Designing a minibinder against TsaE

The target is the bacterial tRNA threonylcarbamoyladenosine biosynthesis protein TsaE.

Target sequence: MANGLTYQRTTSTPEATKQLASTLAPYLHPGDVVVLDGDLGAGKTQFVQGVAAALGVRTPVTSPTFNILLEYGEGRIPVYHYDLYRLDDRFQLEDIDYYSAIDGDGDGVAFVEWAEKFPEDMPYDYLELTVTVEAEGARRIVAHSYGARSRQLLCVWANDSKSRLGKCQL

Starting binder: MSREEARRERAARFFEVRRFMREMLRTGRTPDGRPFDFEREYAIRVNLLVGLLDPEDYEVLRRSLERLRARYLA

Predicted starting complex, target first:
Amino acid sequence: MANGLTYQRTTSTPEATKQLASTLAPYLHPGDVVVLDGDLGAGKTQFVQGVAAALGVRTPVTSPTFNILLEYGEGRIPVYHYDLYRLDDRFQLEDIDYYSAIDGDGDGVAFVEWAEKFPEDMPYDYLELTVTVEAEGARRIVAHSYGARSRQLLCVWANDSKSRLGKCQL
Amino acid sequence: MSREEARRERAARFFEVRRFMREMLRTGRTPDGRPFDFEREYAIRVNLLVGLLDPEDYEVLRRSLERLRARYLA
Repeated sequence: MANGLTYQRTTSTPEATKQLASTLAPYLHPGDVVVLDGDLGAGKTQFVQGVAAALGVRTPVTSPTFNILLEYGEGRIPVYHYDLYRLDDRFQLEDIDYYSAIDGDGDGVAFVEWAEKFPEDMPYDYLELTVTVEAEGARRIVAHSYGARSRQLLCVWANDSKSRLGKCQL
Repeated sequence: MSREEARRERAARFFEVRRFMREMLRTGRTPDGRPFDFEREYAIRVNLLVGLLDPEDYEVLRRSLERLRARYLA
């Protein structure tokens, strides 16, 4: 039985949310999967913007709601940004190489918005980030790990003093 | 077993088989060094999962592996 880790932080501005996101980037490895939960407009794409910028992506990161998948290859590792909102059939997932992106062996990091639309197709090993609105500009970010790699990722991220998530013993 | 635990167990089995098949597709060989036969190895692995995955899961698994096979120019 793998015990998941959970940490949280509140941010006051979109810039603070992007800065929190930037602190995750140094610890990301090829094959990592980040699932982003939260209502429309909660700040999920802003989080991806912060990570991508810290990885060295200079192309503007935009919401992939209409594109389903946007790829950014110019940083330290590729960024694959999925938004499953517009899909209505699990067999559409193969058209966008979803299973290769979330199987833990990809060449970059996958960020998946609206993964809960297909609960039977969730990754096995992933970091889940739930972004909720606390007030205008303010967000609560709850991070929960599923699986061994994502537990290690969340632990080292939490131990980074810049994340202000808490402390974790490895 | 809770609903979440059952889903995670299904995911574990799904990706384990997919990972094993992908490695054989990449190398062209079974783990013991014999030449890889896609249909034979798939059948063996699917038989080990009897009762663990829904019929739709098997179809998804097969389609995802065929996409990988096409990419490796099998």

All structures and binding effects described here are computed, and only experiments could confirm them.

The first variant was R10P/R19Y/E56H. In the binder's first helix, Arg10 grazed the target's Glu120 and Arg19 formed a salt bridge with its Asp105; in the third helix, Glu56 paired with the target's Arg90 and lay against Phe91. Predicted binding was greatly reduced, with no reliable pose. Losing two charge pairs and putting proline in a helix could each have contributed.

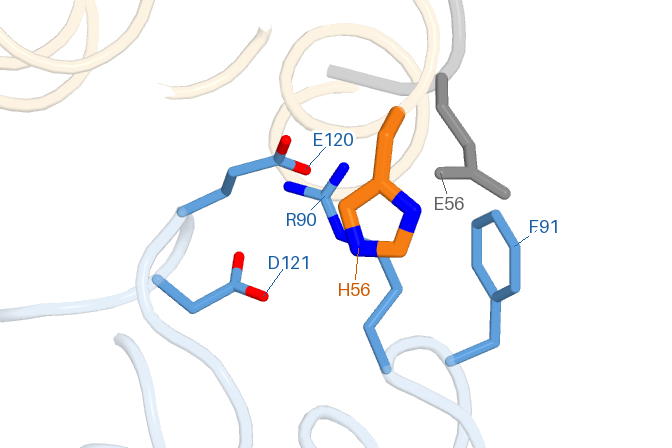
E56H overlaid on the earlier pose near target Arg90 and Phe91, with the old side chain gray, the new one orange and target residues blue. The close-ups each come from a single predicted structure, whose polar contacts are dashed; the text goes by what most predictions agree on, which may be fewer bonds.

F15P/D57T/S64Y changed Phe15 in the first helix, which rested on the target's Tyr99, Ile102 and Asp103. In the third helix, Asp57 had paired with target Arg90 and Ser64 had touched Tyr99. Predicted binding fell sharply, and the complex could not be modelled with confidence. Proline probably disturbed the helix while removing a hydrophobic contact, and tyrosine may have been too bulky.

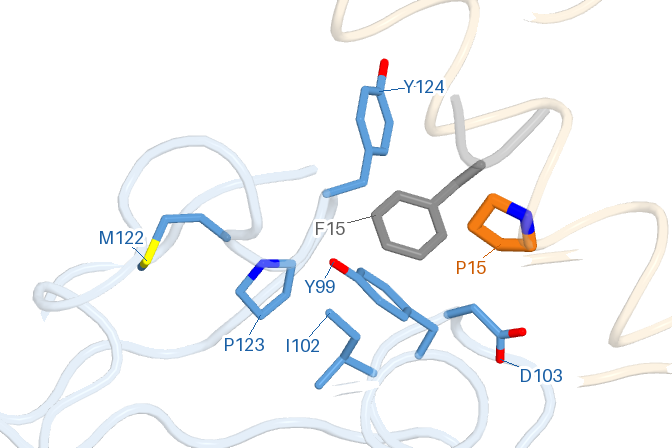
F15P beside target Tyr99, Ile102 and Asp103.

In F14H/R67G, binder Phe14 had leaned on the target's Tyr99, while Arg67, in the third helix, had hydrogen-bonded to the backbone of target Glu94 and Asp95 and paired with Asp97. Predicted binding was essentially unchanged, and the mutations were not kept. Histidine still met Tyr99, glycine only brushed Glu94, and binder Arg71 gained a hydrogen bond to target Ser100. Arg67 thus seemed less important than its contacts suggested.

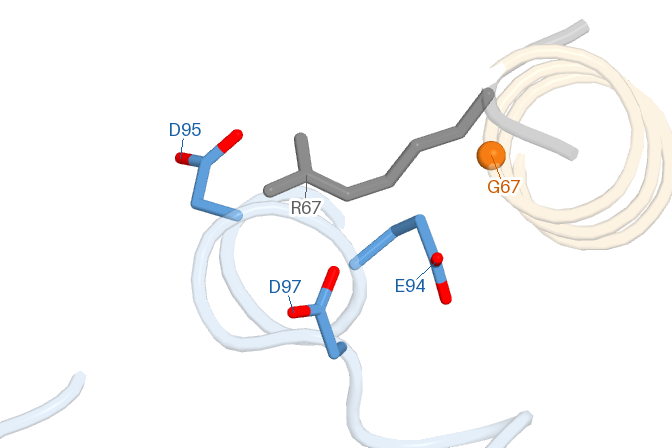
R67G near target Glu94, Asp95 and Asp97.

R8Y/F15H/E56R altered binder Phe15 and Glu56 again, along with Arg8 in the first helix, which hydrogen-bonded to the backbone of target Tyr124 and lay against Tyr124 and Tyr146. The result was a large reduction in predicted binding and no dependable pose. Possible causes included a more polar ring at position 15 and a positive charge facing the target's Arg90.

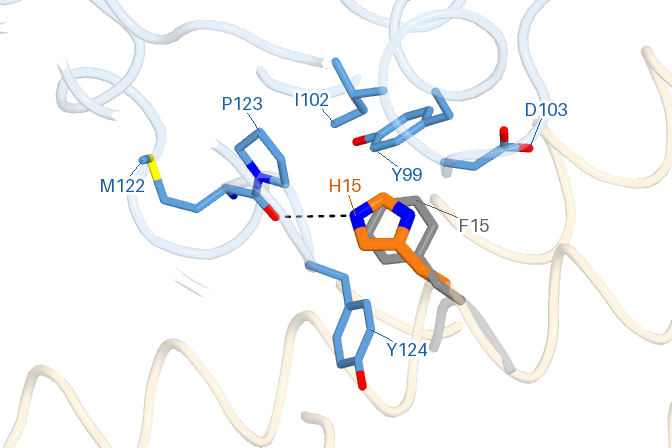
F15H beside target Tyr99, Ile102 and Asp103.

R8K/F15W kept the binder's positive charge by the target's Tyr124 and its aromatic ring by Tyr99 and Ile102. Predicted binding was reduced, and the binder's placement was uncertain. Shape may therefore matter as well as chemical class: lysine lacks arginine's flat guanidinium group, and tryptophan is larger than phenylalanine.

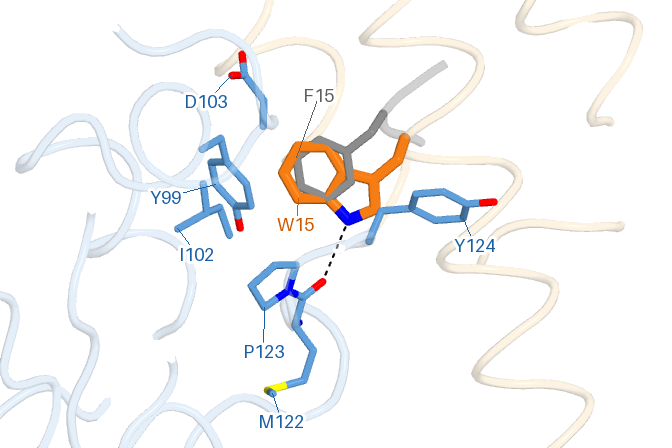
F15W beside target Tyr99, Ile102 and Pro123.

R18G/S64I/R71L replaced Arg18 in the binder's first helix, which lay on the target's Tyr99, hydrogen-bonded to Ser100 and paired with Asp103. Binder Ser64 had touched Tyr99, and Arg71, late in the third helix, had paired with target Asp97. Predicted binding dropped steeply, leaving no trustworthy pose. Stripping polar partners from this acidic surface was a plausible cause.

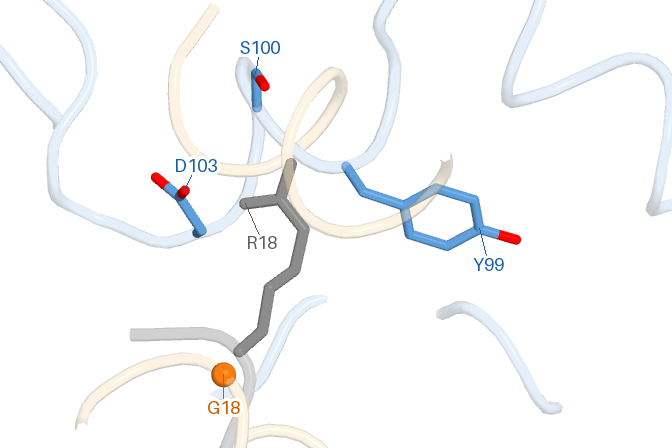
R18G overlaid on the earlier pose near target Tyr99, Ser100 and Asp103.

A12L/R18L put leucines at two first-helix positions: Ala12, which touched the target's Tyr124, and Arg18, by its Ser100 and Asp103. Predicted binding was much reduced, again without a reliable complex. Leucine cannot hydrogen-bond through its side chain, which may have mattered at position 18.

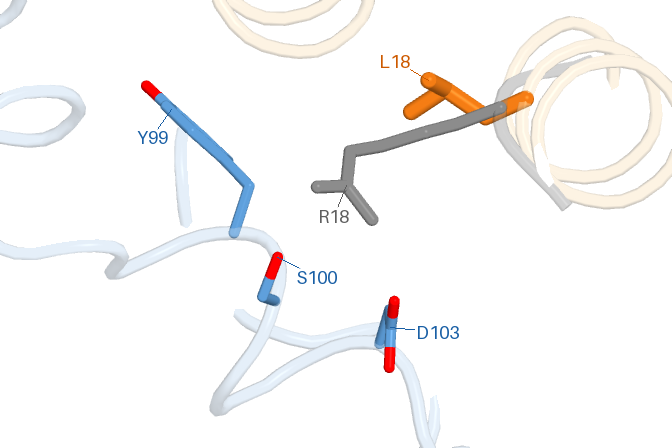
R18L overlaid on the earlier pose near target Tyr99, Ser100 and Asp103.

A12Q/R71K changed the binder's alanine against target Tyr124 and its arginine paired with target Asp97. Predicted binding improved, making this the best design so far. Glutamine still rested on Tyr124 and lysine kept the salt bridge. Glutamine may have covered more of the ring, but the contacts did not explain the gain or single out either mutation.

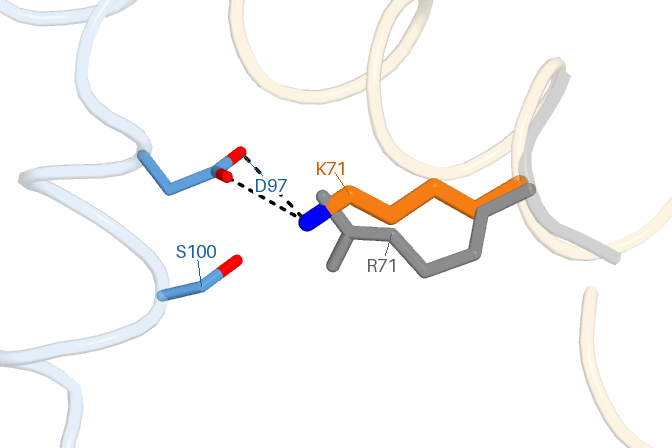
R71K near target Asp97 and Ser100.

R18F/L68H replaced the binder's Arg18, partner of target Asp103, and Leu68 in the third helix, which only skimmed target Ser100. Predicted binding was greatly reduced. Histidine hydrogen-bonded to Asp97 and Ser100, but phenylalanine lay on Tyr99, Ser100 and Asp103 without polar bonds, and binder Ser64 left Tyr99. A nonpolar ring against Asp103 probably cost more than the new bonds repaid.

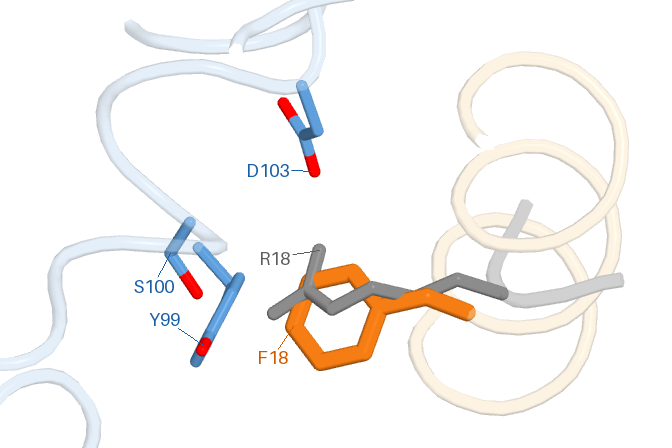
R18F against target Tyr99, Ser100 and Asp103.

Q12N/F14M/F15D altered three first-helix residues: Gln12 on the target's Tyr124, Phe14 on Tyr99, and Phe15, which by now touched Pro123 as well as Tyr99, Ile102 and Asp103. Predicted binding suffered a large reduction. Asparagine stayed on Tyr124, but methionine made no lasting contact and aspartate met only Asp103. Lost hydrophobic packing and repulsion between the aspartates were likely causes.

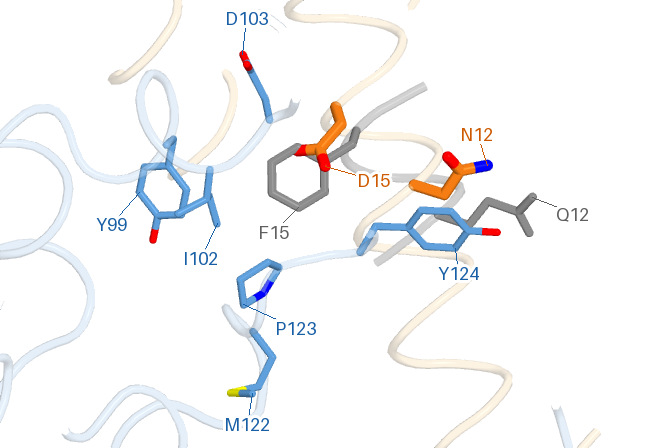
F15D and Q12N near target Tyr99, Ile102, Asp103 and Tyr124.

D57N removed the charge from the third-helix aspartate that paired with the target's Arg90. Predicted binding improved, and the mutation joined the best design so far. Asparagine hydrogen-bonded to both Arg90 and the target's Glu120. An amide can donate as well as accept hydrogen bonds, so it probably suited a site between opposite charges, where aspartate would repel the glutamate.

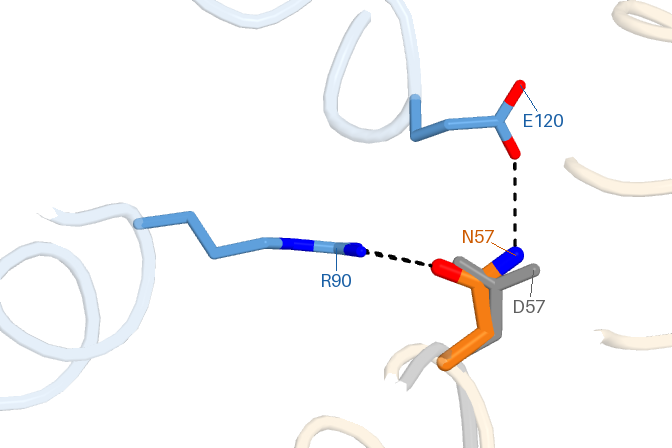
D57N with target Arg90 and Glu120.

R8N/F14W/V60I changed binder Arg8 by the target's Tyr124, Phe14 on Tyr99, and Val60, a third-helix residue nestled against target Arg90, Phe91 and Tyr99. Predicted binding was strongly reduced. Tryptophan and isoleucine kept those contacts, with isoleucine also reaching Glu94, but asparagine lost hold of the target. Binder Arg7 and Ala11 also came away from target Pro119 and Tyr124, suggesting that this end of the helix had loosened.

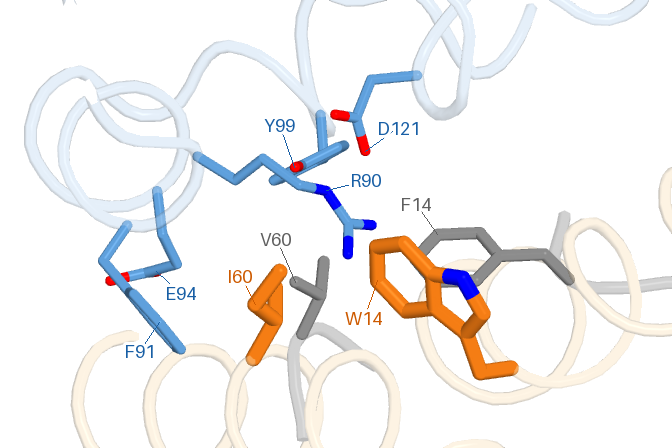
V60I and F14W near target Arg90, Phe91, Glu94 and Tyr99.

R18H/F20A/S64A replaced binder Arg18, by the target's Ser100 and Asp103, Phe20, a first-helix residue off the interface, and Ser64, on target Tyr99. With improved predicted binding, this became the best design so far. Histidine lay against Tyr99, Ser100 and Asp103 and hydrogen-bonded to Asp103, Ala64 stayed on Tyr99, and binder Arg7 gained a hydrogen bond to the backbone of target Pro119. Histidine may have combined ring packing with the polarity that phenylalanine lacked, and alanine favors helices, though neither was tested alone.

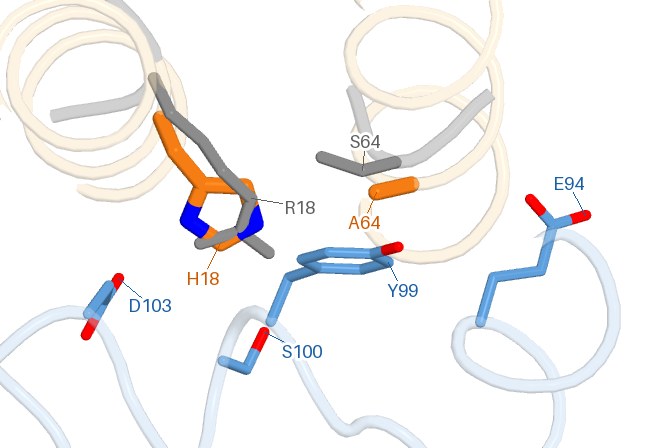
R18H and S64A near target Tyr99, Ser100 and Asp103.

Q12R/H18R/N57D changed binder Gln12 on the target's Tyr124, His18 by Asp103, and Asn57 between Arg90 and Glu120. Predicted binding was greatly reduced. Arg12 still touched Tyr124, and the two restored residues regained their salt bridges, but the bond from position 57 to Glu120 disappeared, as did binder Arg7's bond to Pro119. Extra salt bridges evidently did not guarantee a better design.

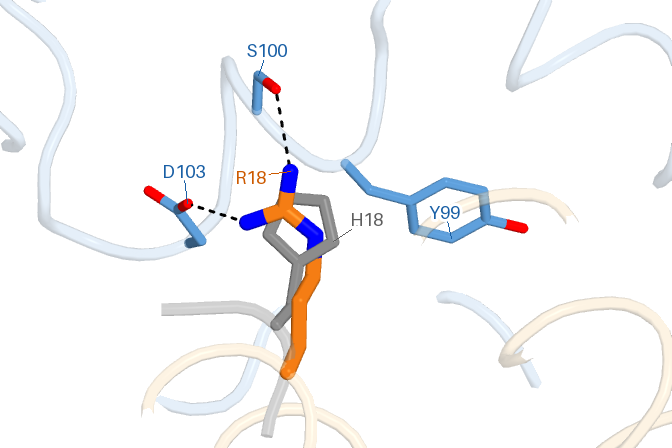
H18R near target Tyr99, Ser100 and Asp103.

E23A/L48G/L53F involved binder residues with no stable target contact, in the first helix, the second helix and a loop, respectively. Predicted binding improved, and all three mutations were carried forward. The new residues also stayed off the target, but binder Arg26 gained a salt bridge with target Asp105. Removing the nearby Glu23 may have freed that arginine, although effects on the binder's fold were also possible.

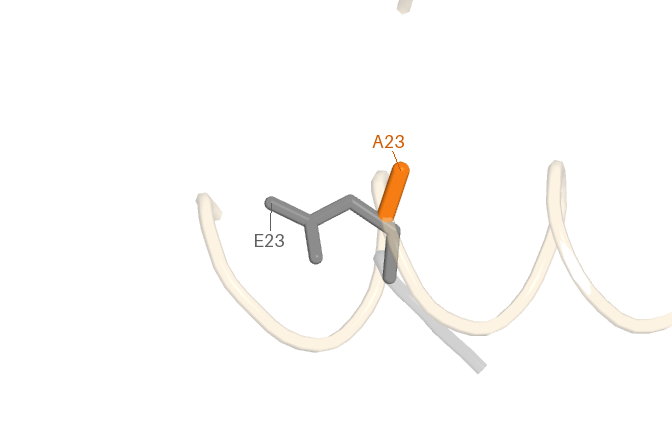
E23A, with no target residue close enough to be shown.

A11W enlarged a first-helix alanine that sat against the target's Tyr124. This single mutation greatly reduced predicted binding and left no credible pose. The helix probably lay too close to the target here to accommodate an indole ring.

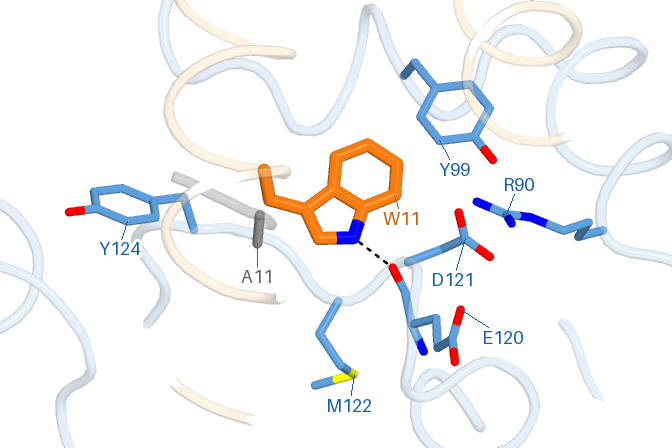
A11W near target Tyr99, Met122 and Tyr124.

E59D shortened a third-helix glutamate resting on the target's Phe91. Predicted binding stayed about the same, so the glutamate was retained. Aspartate still touched Phe91, and binder Arg10 gained contact with target Glu120. Side-chain length seemed to matter little here.

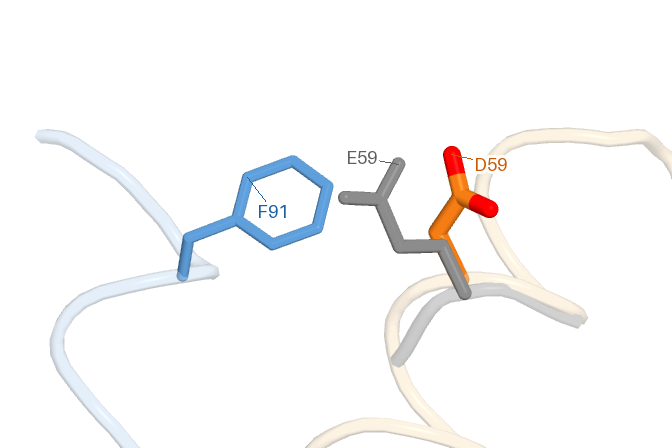
E59D beside target Phe91.

F15A/R40E/L61F changed binder Phe15, on the target's Tyr99, Ile102, Asp103 and Pro123, plus Arg40 and Leu61, which lay off the interface in the second and third helices. Predicted binding was reduced. Alanine reached only Asp103, and the other two positions remained out of contact. The vacated hydrophobic patch was the likeliest cause.

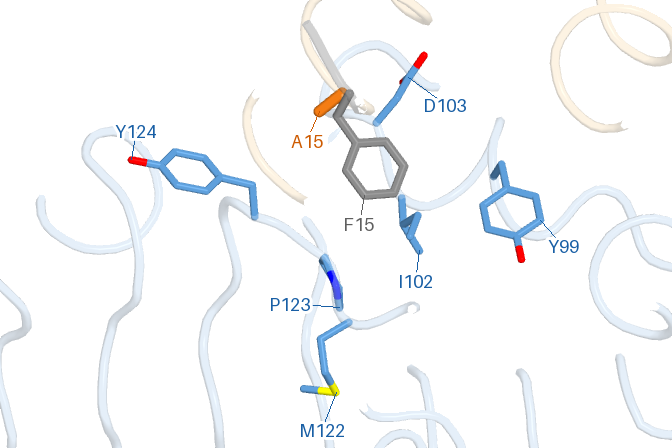
F15A near target Tyr99, Ile102, Asp103 and Pro123.

The best design overall came from the E23A/L48G/L53F variant and carried A12Q/R18H/F20A/E23A/L48G/L53F/D57N/S64A/R71K. Its predicted binding was greatly improved over the start, and its interface was modelled with confidence.

Final binder: MSREEARRERAQRFFEVHRAMRAMLRTGRTPDGRPFDFEREYAIRVNGLVGLFDPENYEVLRRALERLRAKYLA

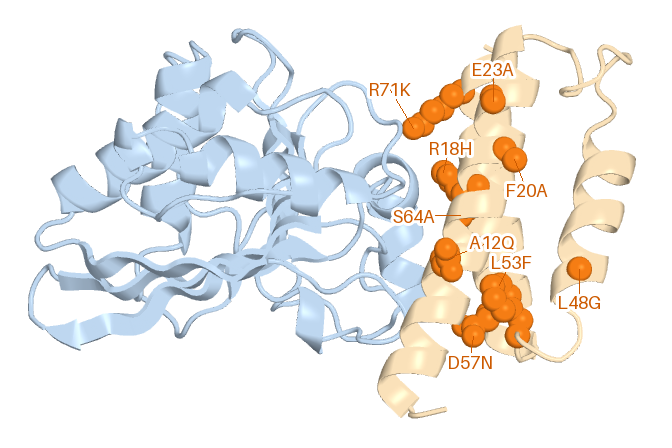
The final complex, with the target pale blue, the binder pale orange and side chains that differ from the start as orange spheres.

The predictions favor a binder whose first and third helices surround the target's Tyr99. They favor phenylalanine at binder position 15, against target Tyr99, Ile102 and Pro123, with Phe14, Val60 and a small residue at 64 completing the packing. Along the target's Tyr124, they favor Arg8, Gln12 and a small residue at 11. Only positions 11, 57 and 59 were changed alone, so the other preferences are less certain.

At the polar edges, the predictions favor histidine at binder position 18 for target Asp103, asparagine at 57 between target Arg90 and Glu120, and Glu56 facing Arg90. Positive binder side chains suit the target's acidic loops, with Arg22 and Arg26 near Asp105 and Lys71 near Asp97, although Arg67 appeared dispensable. The changes to avoid are proline in the first helix, bulk at 11 or 64, a nonpolar residue at 18, and replacement of Arg8 or Phe15.